Mutants of a minibinder against a peptide ABC transporter substrate-binding protein

Target, peptide ABC transporter substrate-binding protein: MRHNDTPQATTGDAFVRVEHLQQHFPIKRGVIFSRPVGAIRAVDDISFEIPRGETLGLVGESGCGKSTTGRSMLRLYEPTAGEVTIDGVSITGLSREELRHARPRMQMIFQDSYSSLNPRHSVAKIIAEPLVIQNRETPGAIRTRVADLLDMVGLDPDHGKRFPHEFSGGQRQRVGIARALALNPEFVVCDEPISALDVAIQAQVVNLLVRLQRELGLTYLFIAHDLSMVRHISHRIAVMYLGKIMELATYDELFQNPLHPYTQSLMSAVPIPDPEIEKSRTRLLLKGDVPSPASPPPGCVFSTRCPFATDRCSREVPQPRQLRPEHTVACHNVDDPATGPRIGQTGEEIVASLRKASTGGPDRTFP

Starting binder: GREEVIEEIKEHLEEQYVSEEDFQIIMEVAAYLDERDLKYLRDYAQSPYVVQLLMYVQLMTPEELVNYFKNQ

This is the structural model for those sequences.
Amino acid sequence: MRHNDTPQATTGDAFVRVEHLQQHFPIKRGVIFSRPVGAIRAVDDISFEIPRGETLGLVGESGCGKSTTGRSMLRLYEPTAGEVTIDGVSITGLSREELRHARPRMQMIFQDSYSSLNPRHSVAKIIAEPLVIQNRETPGAIRTRVADLLDMVGLDPDHGKRFPHEFSGGQRQRVGIARALALNPEFVVCDEPISALDVAIQAQVVNLLVRLQRELGLTYLFIAHDLSMVRHISHRIAVMYLGKIMELATYDELFQNPLHPYTQSLMSAVPIPDPEIEKSRTRLLLKGDVPSPASPPPGCVFSTRCPFATDRCSREVPQPRQLRPEHTVACHNVDDPATGPRIGQTGEEIVASLRKASTGGPDRTFP
Amino acid sequence: GREEVIEEIKEHLEEQYVSEEDFQIIMEVAAYLDERDLKYLRDYAQSPYVVQLLMYVQLMTPEELVNYFKNQ
């Protein structure tokens, strides 16, 4: 006889857990007294989970806090507040010595050549460096591992003596991936790993990351500017704006039923592979500039650019709400039958709804 | 001079939002480096290389870091 006495939305399989993460950077003037005059709220109370072996895509406009999120989760930046747990271990609670021992399990793939490759070292030496630092393998074992890593990322192992300038941008990115994998990590933050690459090379690198995830059981945070490549690797997508998560859903839910107006705008910019649909569809362009993270709008941080903004939006911070299975949104209005996008609308229906609200359609009841 | 390179390192690190603990470790390491080795540390202290430096600071002890930069 079975009793169902713990019916909960499961977070019990979460490998990575982020709870109320905050990263505020002080703004200082003058060197006398060194007093802060304000703060940049780069990450401002975000929460999410990543199941083992899955990818969370983190997307948003430049400067929204994506890279800071990744660096804070790995304690490359010390979080201002919040908790990060990986495999049941509180990363934010570790001593420095404990963090040093945990570091091999969690690694980062940096944006292209600006993030990491020492031009004075051969590719083999660059990839070997984490193994040499750990000092637990013979030189021969390290050389064998480096050759295996080069092959794993689709580079010729015989080219290990070459230097970074002898490789294309895509090949240099594969070198950076090989180095990140050298210590057999379990969690990898991919910080805009494709942003400097042309579209064809982006697809190759994403396909490589997908294959490595499957073969090695990797868990990813995948940071990108837009949804186009993120949809190919992500199981869930978080949409970030001015340090806040606006919407979080499985890929299928987000693509088929985007609820937040910001997400709907981002979705309208994603190319559709069918040329006839692409010719006919409407794109929504947001007005205005992204506000400063040093003085974000009160209430909903998107309110100054949102075509559905109400007085409430400028007064109250919308809390994340689960409105559908595996679909959380931080918006006051998305479930309002009179004024907001409807739950279950297609992307095309949502785009049409946004256009109607922007033009003041005949049935509008907004205040 | 050596002191000038150390000041450049401080300025770069302050621009990069490095934690106070990591900052102190890097400055401790810098105290054991001559001017030539400090210039390698300075190169890492700049964007975009600072993230790699932070990974090393968190993988190595201060003694290991001193040896790492002396062998560049």

All structures and effects described here were computed, and none was measured experimentally.

1. The starting binder received Gln16Asn, Ile25Val and Glu64Gln. Gln16 had grazed target Tyr77, Ile25 had rested against target Arg96, and Glu64 had lacked a stable contact. This mutant was predicted to stick to the target better than the start and became the template. Asn16 still grazed Tyr77, Val25 only brushed Arg96, and Gln64 hydrogen-bonded to the backbone of target Ile133. An amide can donate a hydrogen bond where a carboxylate cannot, which may have helped, but no replacement was tested alone.

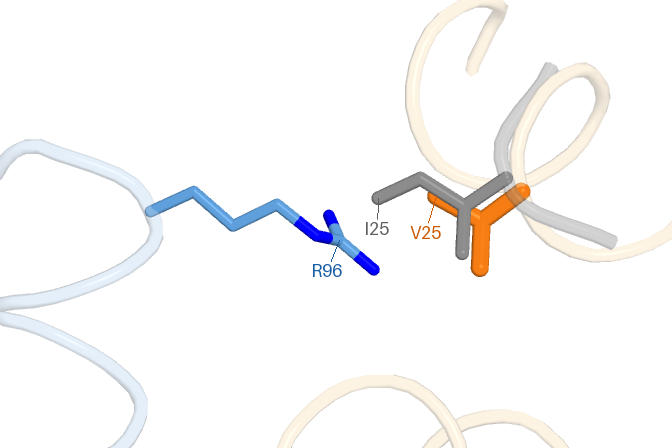
Ile25Val beside target Arg96, with the old side chain gray, the new one orange and target residues blue. The close-ups each come from a single predicted structure, whose polar contacts are dashed; only those that persist from model to model count as bonds in the text.

2. Gln64Phe replaced the helix 5 amide that bonded to the backbone of target Ile133. Predicted binding was weaker, and the template was kept. Phe64 merely brushed target Asn135, and binder Gln72 lost a hydrogen bond to target Asn118. The ring's inability to bond to the backbone probably contributed.

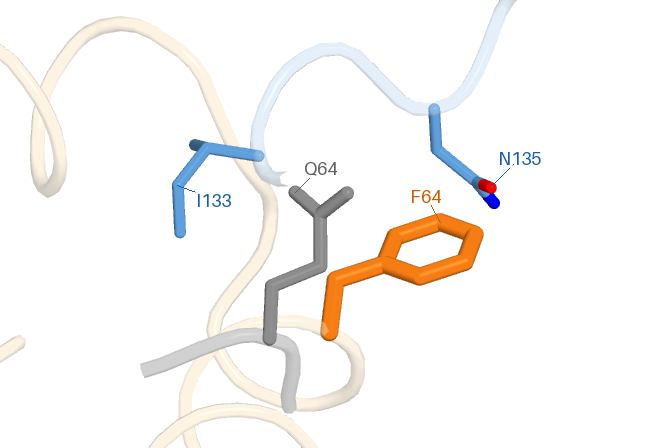
Gln64Phe with target Ile133 and Asn135.

3. Leu54Tyr enlarged a helix 4 residue that lay against target Leu76. The modelled grip was tighter than before, and the replacement was carried forward. Tyr54 kept Leu76 and reached target Tyr77, which binder Tyr17 now also engaged. The resulting aromatic cluster probably buried more surface.

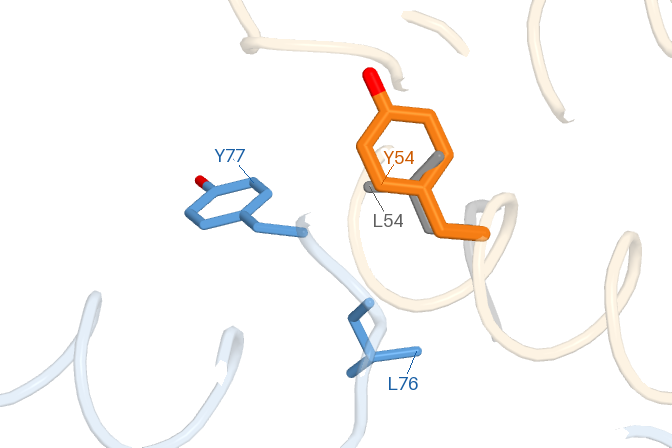
Leu54Tyr with target Leu76 and Tyr77.

4. Gln58Leu altered a helix 4 residue that contacted target Leu99 and Arg103 and hydrogen-bonded to both Arg103 and the target's Arg75 backbone. The mutant was predicted to bind less well than the template and was dropped. Leu58 kept the packing but neither hydrogen bond, suggesting that this site needed a polar group as well as bulk.

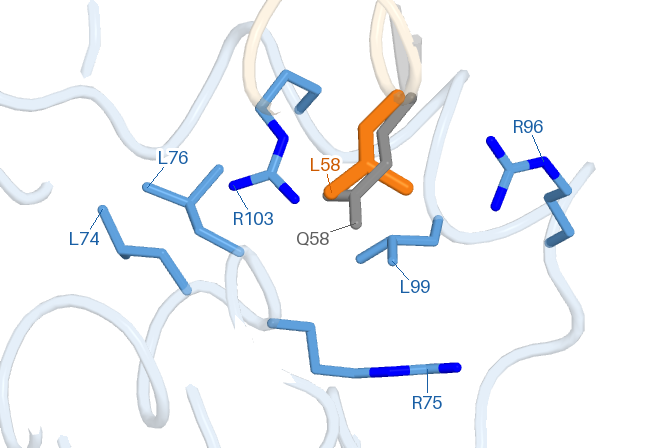
Gln58Leu with target residues including Arg75, Leu99 and Arg103.

5. Met60Ala shortened a loop residue that rested on target Ile133. Computed binding was stronger, and this mutant became the template. Ala60 only grazed target Arg100 and Ile133, and binder Leu59 and Gln64 lost their Ile133 contacts. However, binder Tyr40 and Tyr44 gained hydrogen bonds to target His121 and Glu129, respectively. The smaller side chain may have let the binder settle more favorably.

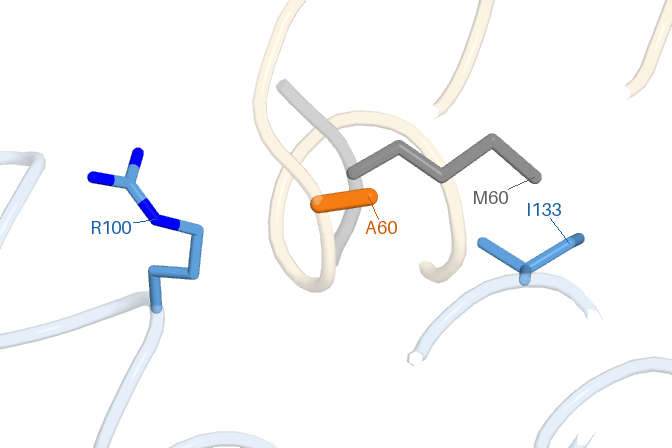
Met60Ala with target Arg100 and Ile133.

6. Val57Glu placed a charge in helix 4, where valine had made a backbone hydrogen bond with target Arg96. The predicted grip was far looser, so valine stayed. Glu57 formed a salt bridge with Arg96, but binder Tyr40, Tyr44 and Tyr56 each lost a contact. The ion pair may have pulled the binder out of its better seating.

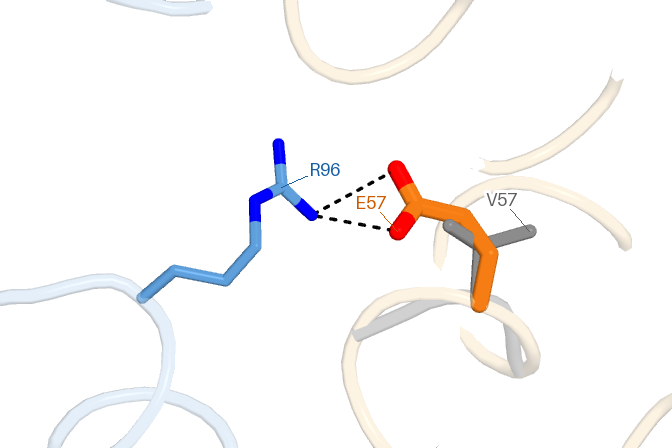
Val57Glu with target Arg96.

7. Leu59Gly removed a helix 4 side chain nestled among target Arg103, Pro104, Pro130, Gln134 and Leu183. The mutant was predicted to stick far worse than the template and was discarded. Gly59 made only a backbone hydrogen bond with Gln134. It probably left a largely nonpolar pocket empty and may also have destabilized the helix.

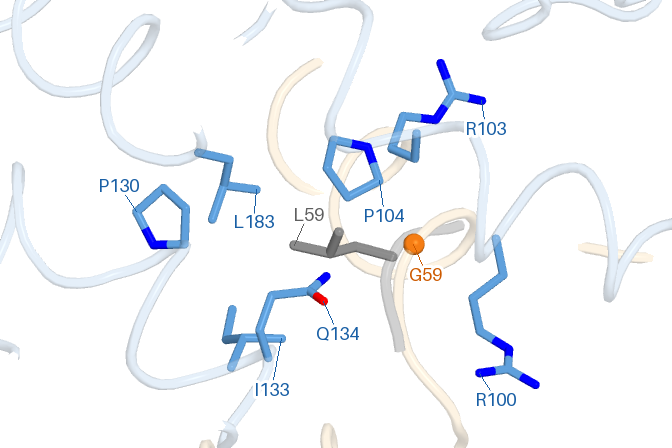
Leu59Gly with target residues including Arg103, Pro104, Pro130, Gln134 and Leu183.

8. Tyr17Gly, Tyr40Arg and Tyr44Met were combined. Loop residue Tyr17 had lain against target Phe25 and Tyr77, while Tyr40 and Tyr44 in helix 3 had bonded to target His121 and Glu129. Predicted binding was about the same, and the template was retained. Gly17 scarcely reached its neighbors, Arg40 approached the like charge of target Arg120, and Met44 had no stable partner. These apparent losses did not explain the neutral result.

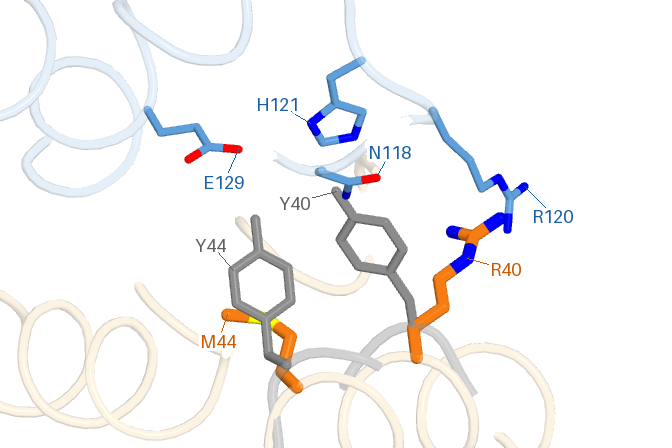
Tyr40Arg and Tyr44Met with target Asn118, Arg120, His121 and Glu129.

9. Tyr32Glu changed a helix 2 residue with no lasting target contact. The modelled grip was tighter, and the replacement was adopted. Glu32 likewise had no partner. Binder Tyr40 gained packing against target Arg120, while binder Tyr49 and Gln72 lost contacts with target Asn118 and Lys125. The contacts offered no clear explanation, and the effect was presumably indirect.

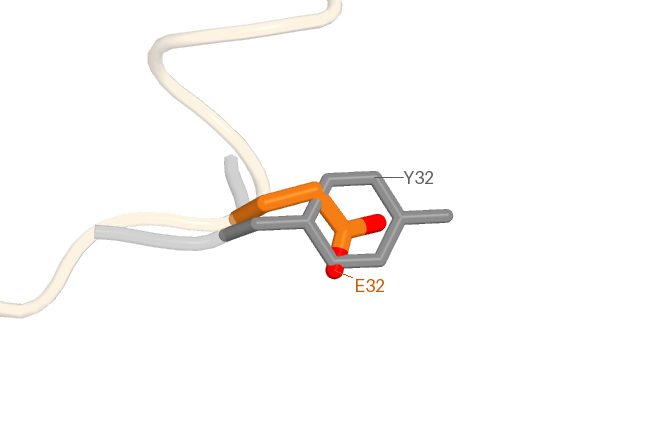
Tyr32Glu, with no target residue near enough to be drawn.

10. Tyr56Phe, Leu59Lys and Gln72Met were made together. Tyr56 in helix 4 had bonded to target Glu129 and lain against target Pro130 and Ile133, Leu59 had filled its pocket, and terminal Gln72 had bonded to target His121. The mutant was predicted to bind far worse than the template and was dropped. It could not be placed reliably on the target, so its contacts were unknown. Burial of the lysine charge was a plausible cause, though not an isolated one.

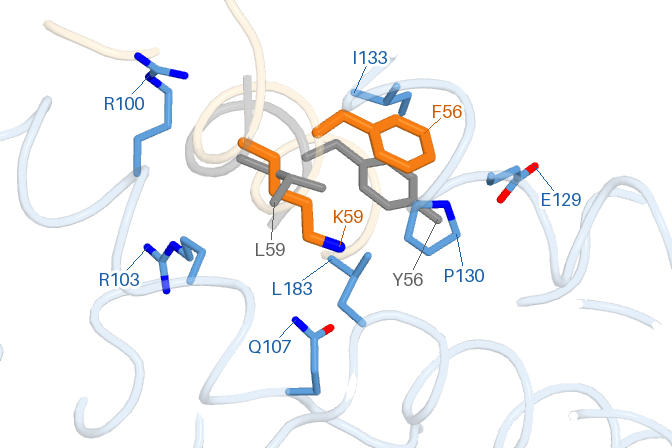
Leu59Lys and Tyr56Phe with target residues including Arg103, Glu129, Pro130 and Ile133.

11. Val25Ala trimmed a helix 2 residue that, in the current template, leaned on target Arg96. Computed binding was far weaker, and valine was kept. Ala25 instead grazed target Ile32, while binder Glu21 and Tyr54 lost packing against target Arg96 and Tyr77. Alanine was probably too small to brace the helix against Arg96, allowing the binder to shift.

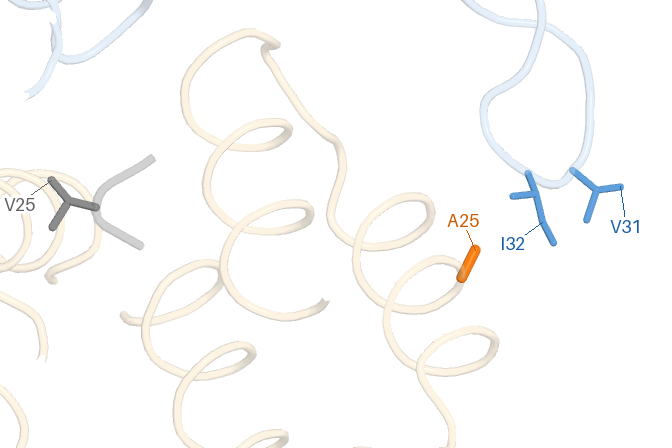
Val25Ala with target Val31 and Ile32, the old binder superimposed on the new pose.

12. Tyr56Ala removed the ring that contacted target Glu129, Pro130 and Ile133. The predicted grip was hardly tighter or looser than before, and the template stood. Ala56 only brushed Ile133, so the contacts did not account for this tolerance. The result made Leu59Lys a likelier cause than Tyr56Phe of the loss in mutant 10.

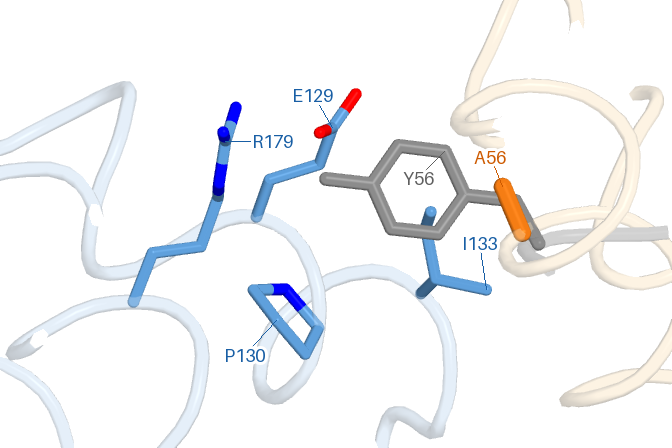
Tyr56Ala with target Glu129, Pro130, Ile133 and Arg179.

13. Glu21Gln, Asp43Asn and Leu65Ile altered helices 2, 3 and 5. Glu21 and Asp43 had formed salt bridges with target Arg75 and Arg120, and Leu65 had grazed target Ile133. The mutant was expected to stick about as well as the template and was not adopted. Both bridges disappeared and Ile65 had no stable contact, while binder Ala60 settled against Ile133. The bridges may have added little, as is common for ion pairs exposed to water.

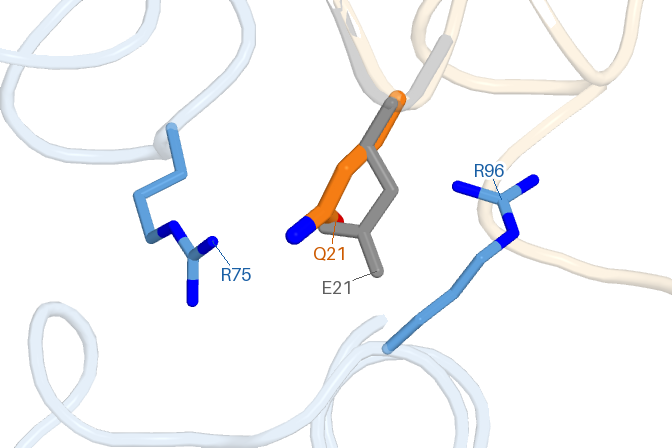
Glu21Gln with target Arg75 and Arg96.

14. Asn16Val, Tyr49Ser and Tyr54Arg were combined. Asn16 in helix 1 had grazed target Tyr77. In helix 4, Tyr49 had covered target Ser115 and Ser116, bonding to the Ser115 backbone, and Tyr54 had covered target Leu76 and Tyr77. Predicted binding was weaker, and the template was kept. Val16 lost contact and Ser49 barely reached the serines. Arg54 kept both neighbors, but binder Tyr17 and Val51 lost packing nearby. Removal of either ring could have been responsible.

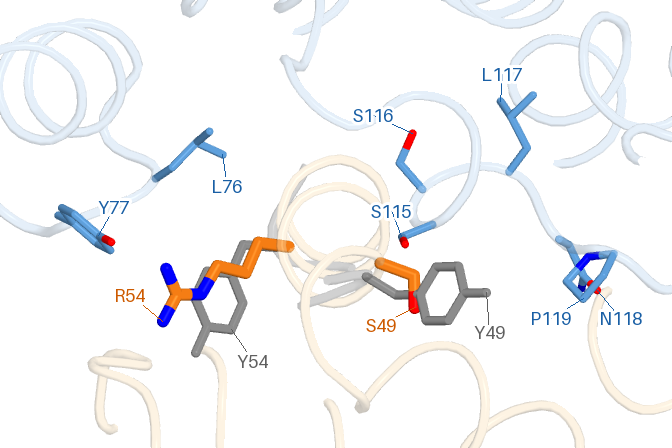
Tyr49Ser and Tyr54Arg with target residues including Leu76, Tyr77, Ser115 and Ser116.

15. Leu59Ile exchanged the leucine among target Arg103, Pro104, Pro130 and Leu183 for its isomer. The modelled grip was far looser, so leucine stayed. Ile59 traded Pro104 for target Gln134, and binder Tyr17, Tyr40 and Tyr49 lost contacts, although others formed. Branching next to the backbone probably fitted the pocket and helix less well, implying that hydrophobicity alone was insufficient.

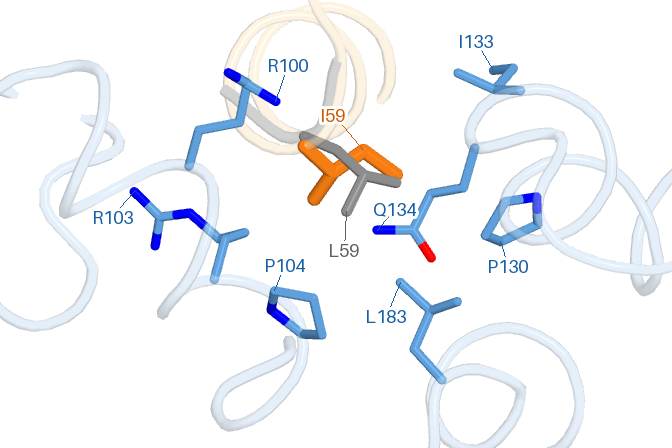
Leu59Ile with target residues including Arg103, Pro104, Pro130, Gln134 and Leu183.

16. Tyr17Gly, Tyr68His and Gln72Asp were made together. Tyr17 had contacted target Phe25 and Tyr77, Tyr68 in helix 5 had engaged target Glu129, Val132 and Ile133, and Gln72 had bonded to target His121. The mutant was predicted to stick far worse than the template and was discarded. Gly17 only grazed Tyr77, and His68 kept a hydrogen bond to Glu129 but lost Val132. Asp72 paired with target Lys125 but lay near the like-charged Glu129. Because mutant 8 had tolerated Tyr17Gly, reduced packing at position 68 or repulsion at 72 seemed the likelier cause.

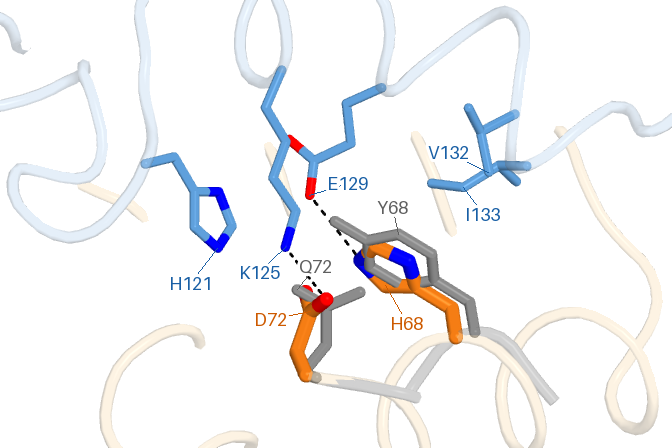
Tyr68His and Gln72Asp with target His121, Lys125, Glu129, Val132 and Ile133.

17. Tyr17Trp enlarged the loop residue lying against target Phe25 and Tyr77. Computed binding was far weaker, and tyrosine was retained. Trp17 kept Phe25 but exchanged Tyr77 for target Pro26, while binder Val51 and Met55 lost target Leu76 and Met108. Since glycine had been tolerated in mutant 8, the likely fault was excess bulk disturbing the packing of helix 4.

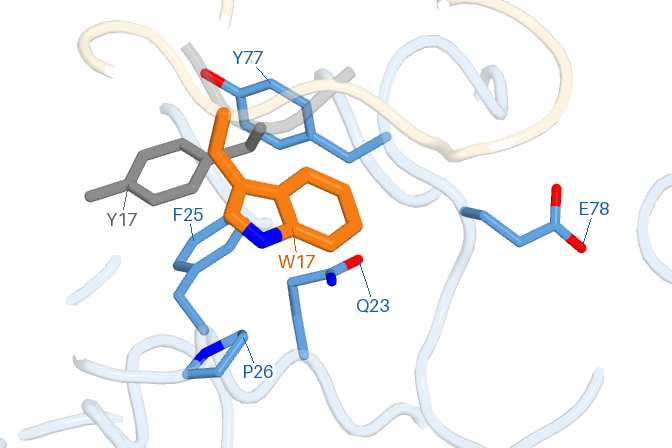
Tyr17Trp with target residues including Phe25, Pro26 and Tyr77.

The best design was mutant 9, which carried Gln16Asn, Ile25Val, Tyr32Glu, Leu54Tyr, Met60Ala and Glu64Gln. Its interface was modelled with confidence, and it was predicted to bind far better than the start.

Final binder: GREEVIEEIKEHLEENYVSEEDFQVIMEVAAELDERDLKYLRDYAQSPYVVQLYMYVQLATPEQLVNYFKNQ

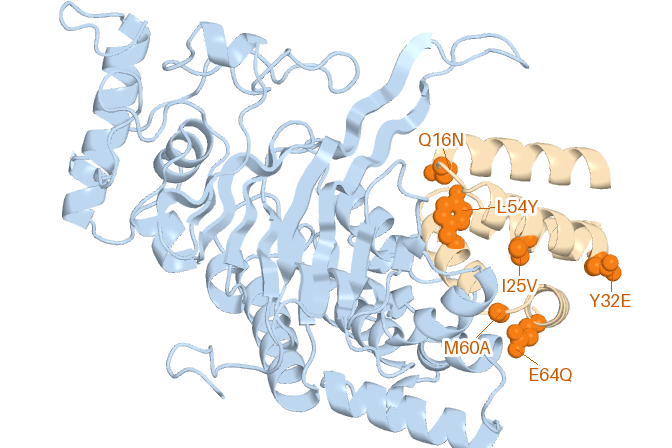
The final complex, with the target pale blue, the binder pale orange and side chains differing from the start as orange spheres.

Overall, the predictions favored an interface carried by binder helix 4, with leucine at 59 in the pocket around target Pro104 and Pro130, a hydrogen-bonding glutamine at 58, and tyrosine at 54 against target Leu76 and Tyr77. Elsewhere on the binder they favored valine over alanine at 25, a small residue at 60, glutamine over phenylalanine at 64 and, for unclear reasons, glutamate at 32. Binder Tyr49, Tyr68 and Gln72 seemed worth keeping, although they were changed only in combinations, whereas Tyr40, Tyr44, Tyr56 and the salt bridges of Glu21 and Asp43 appeared replaceable. The predictions argued most strongly against glycine, isoleucine and probably lysine at binder position 59, glutamate at 57, alanine at 25 and tryptophan at 17.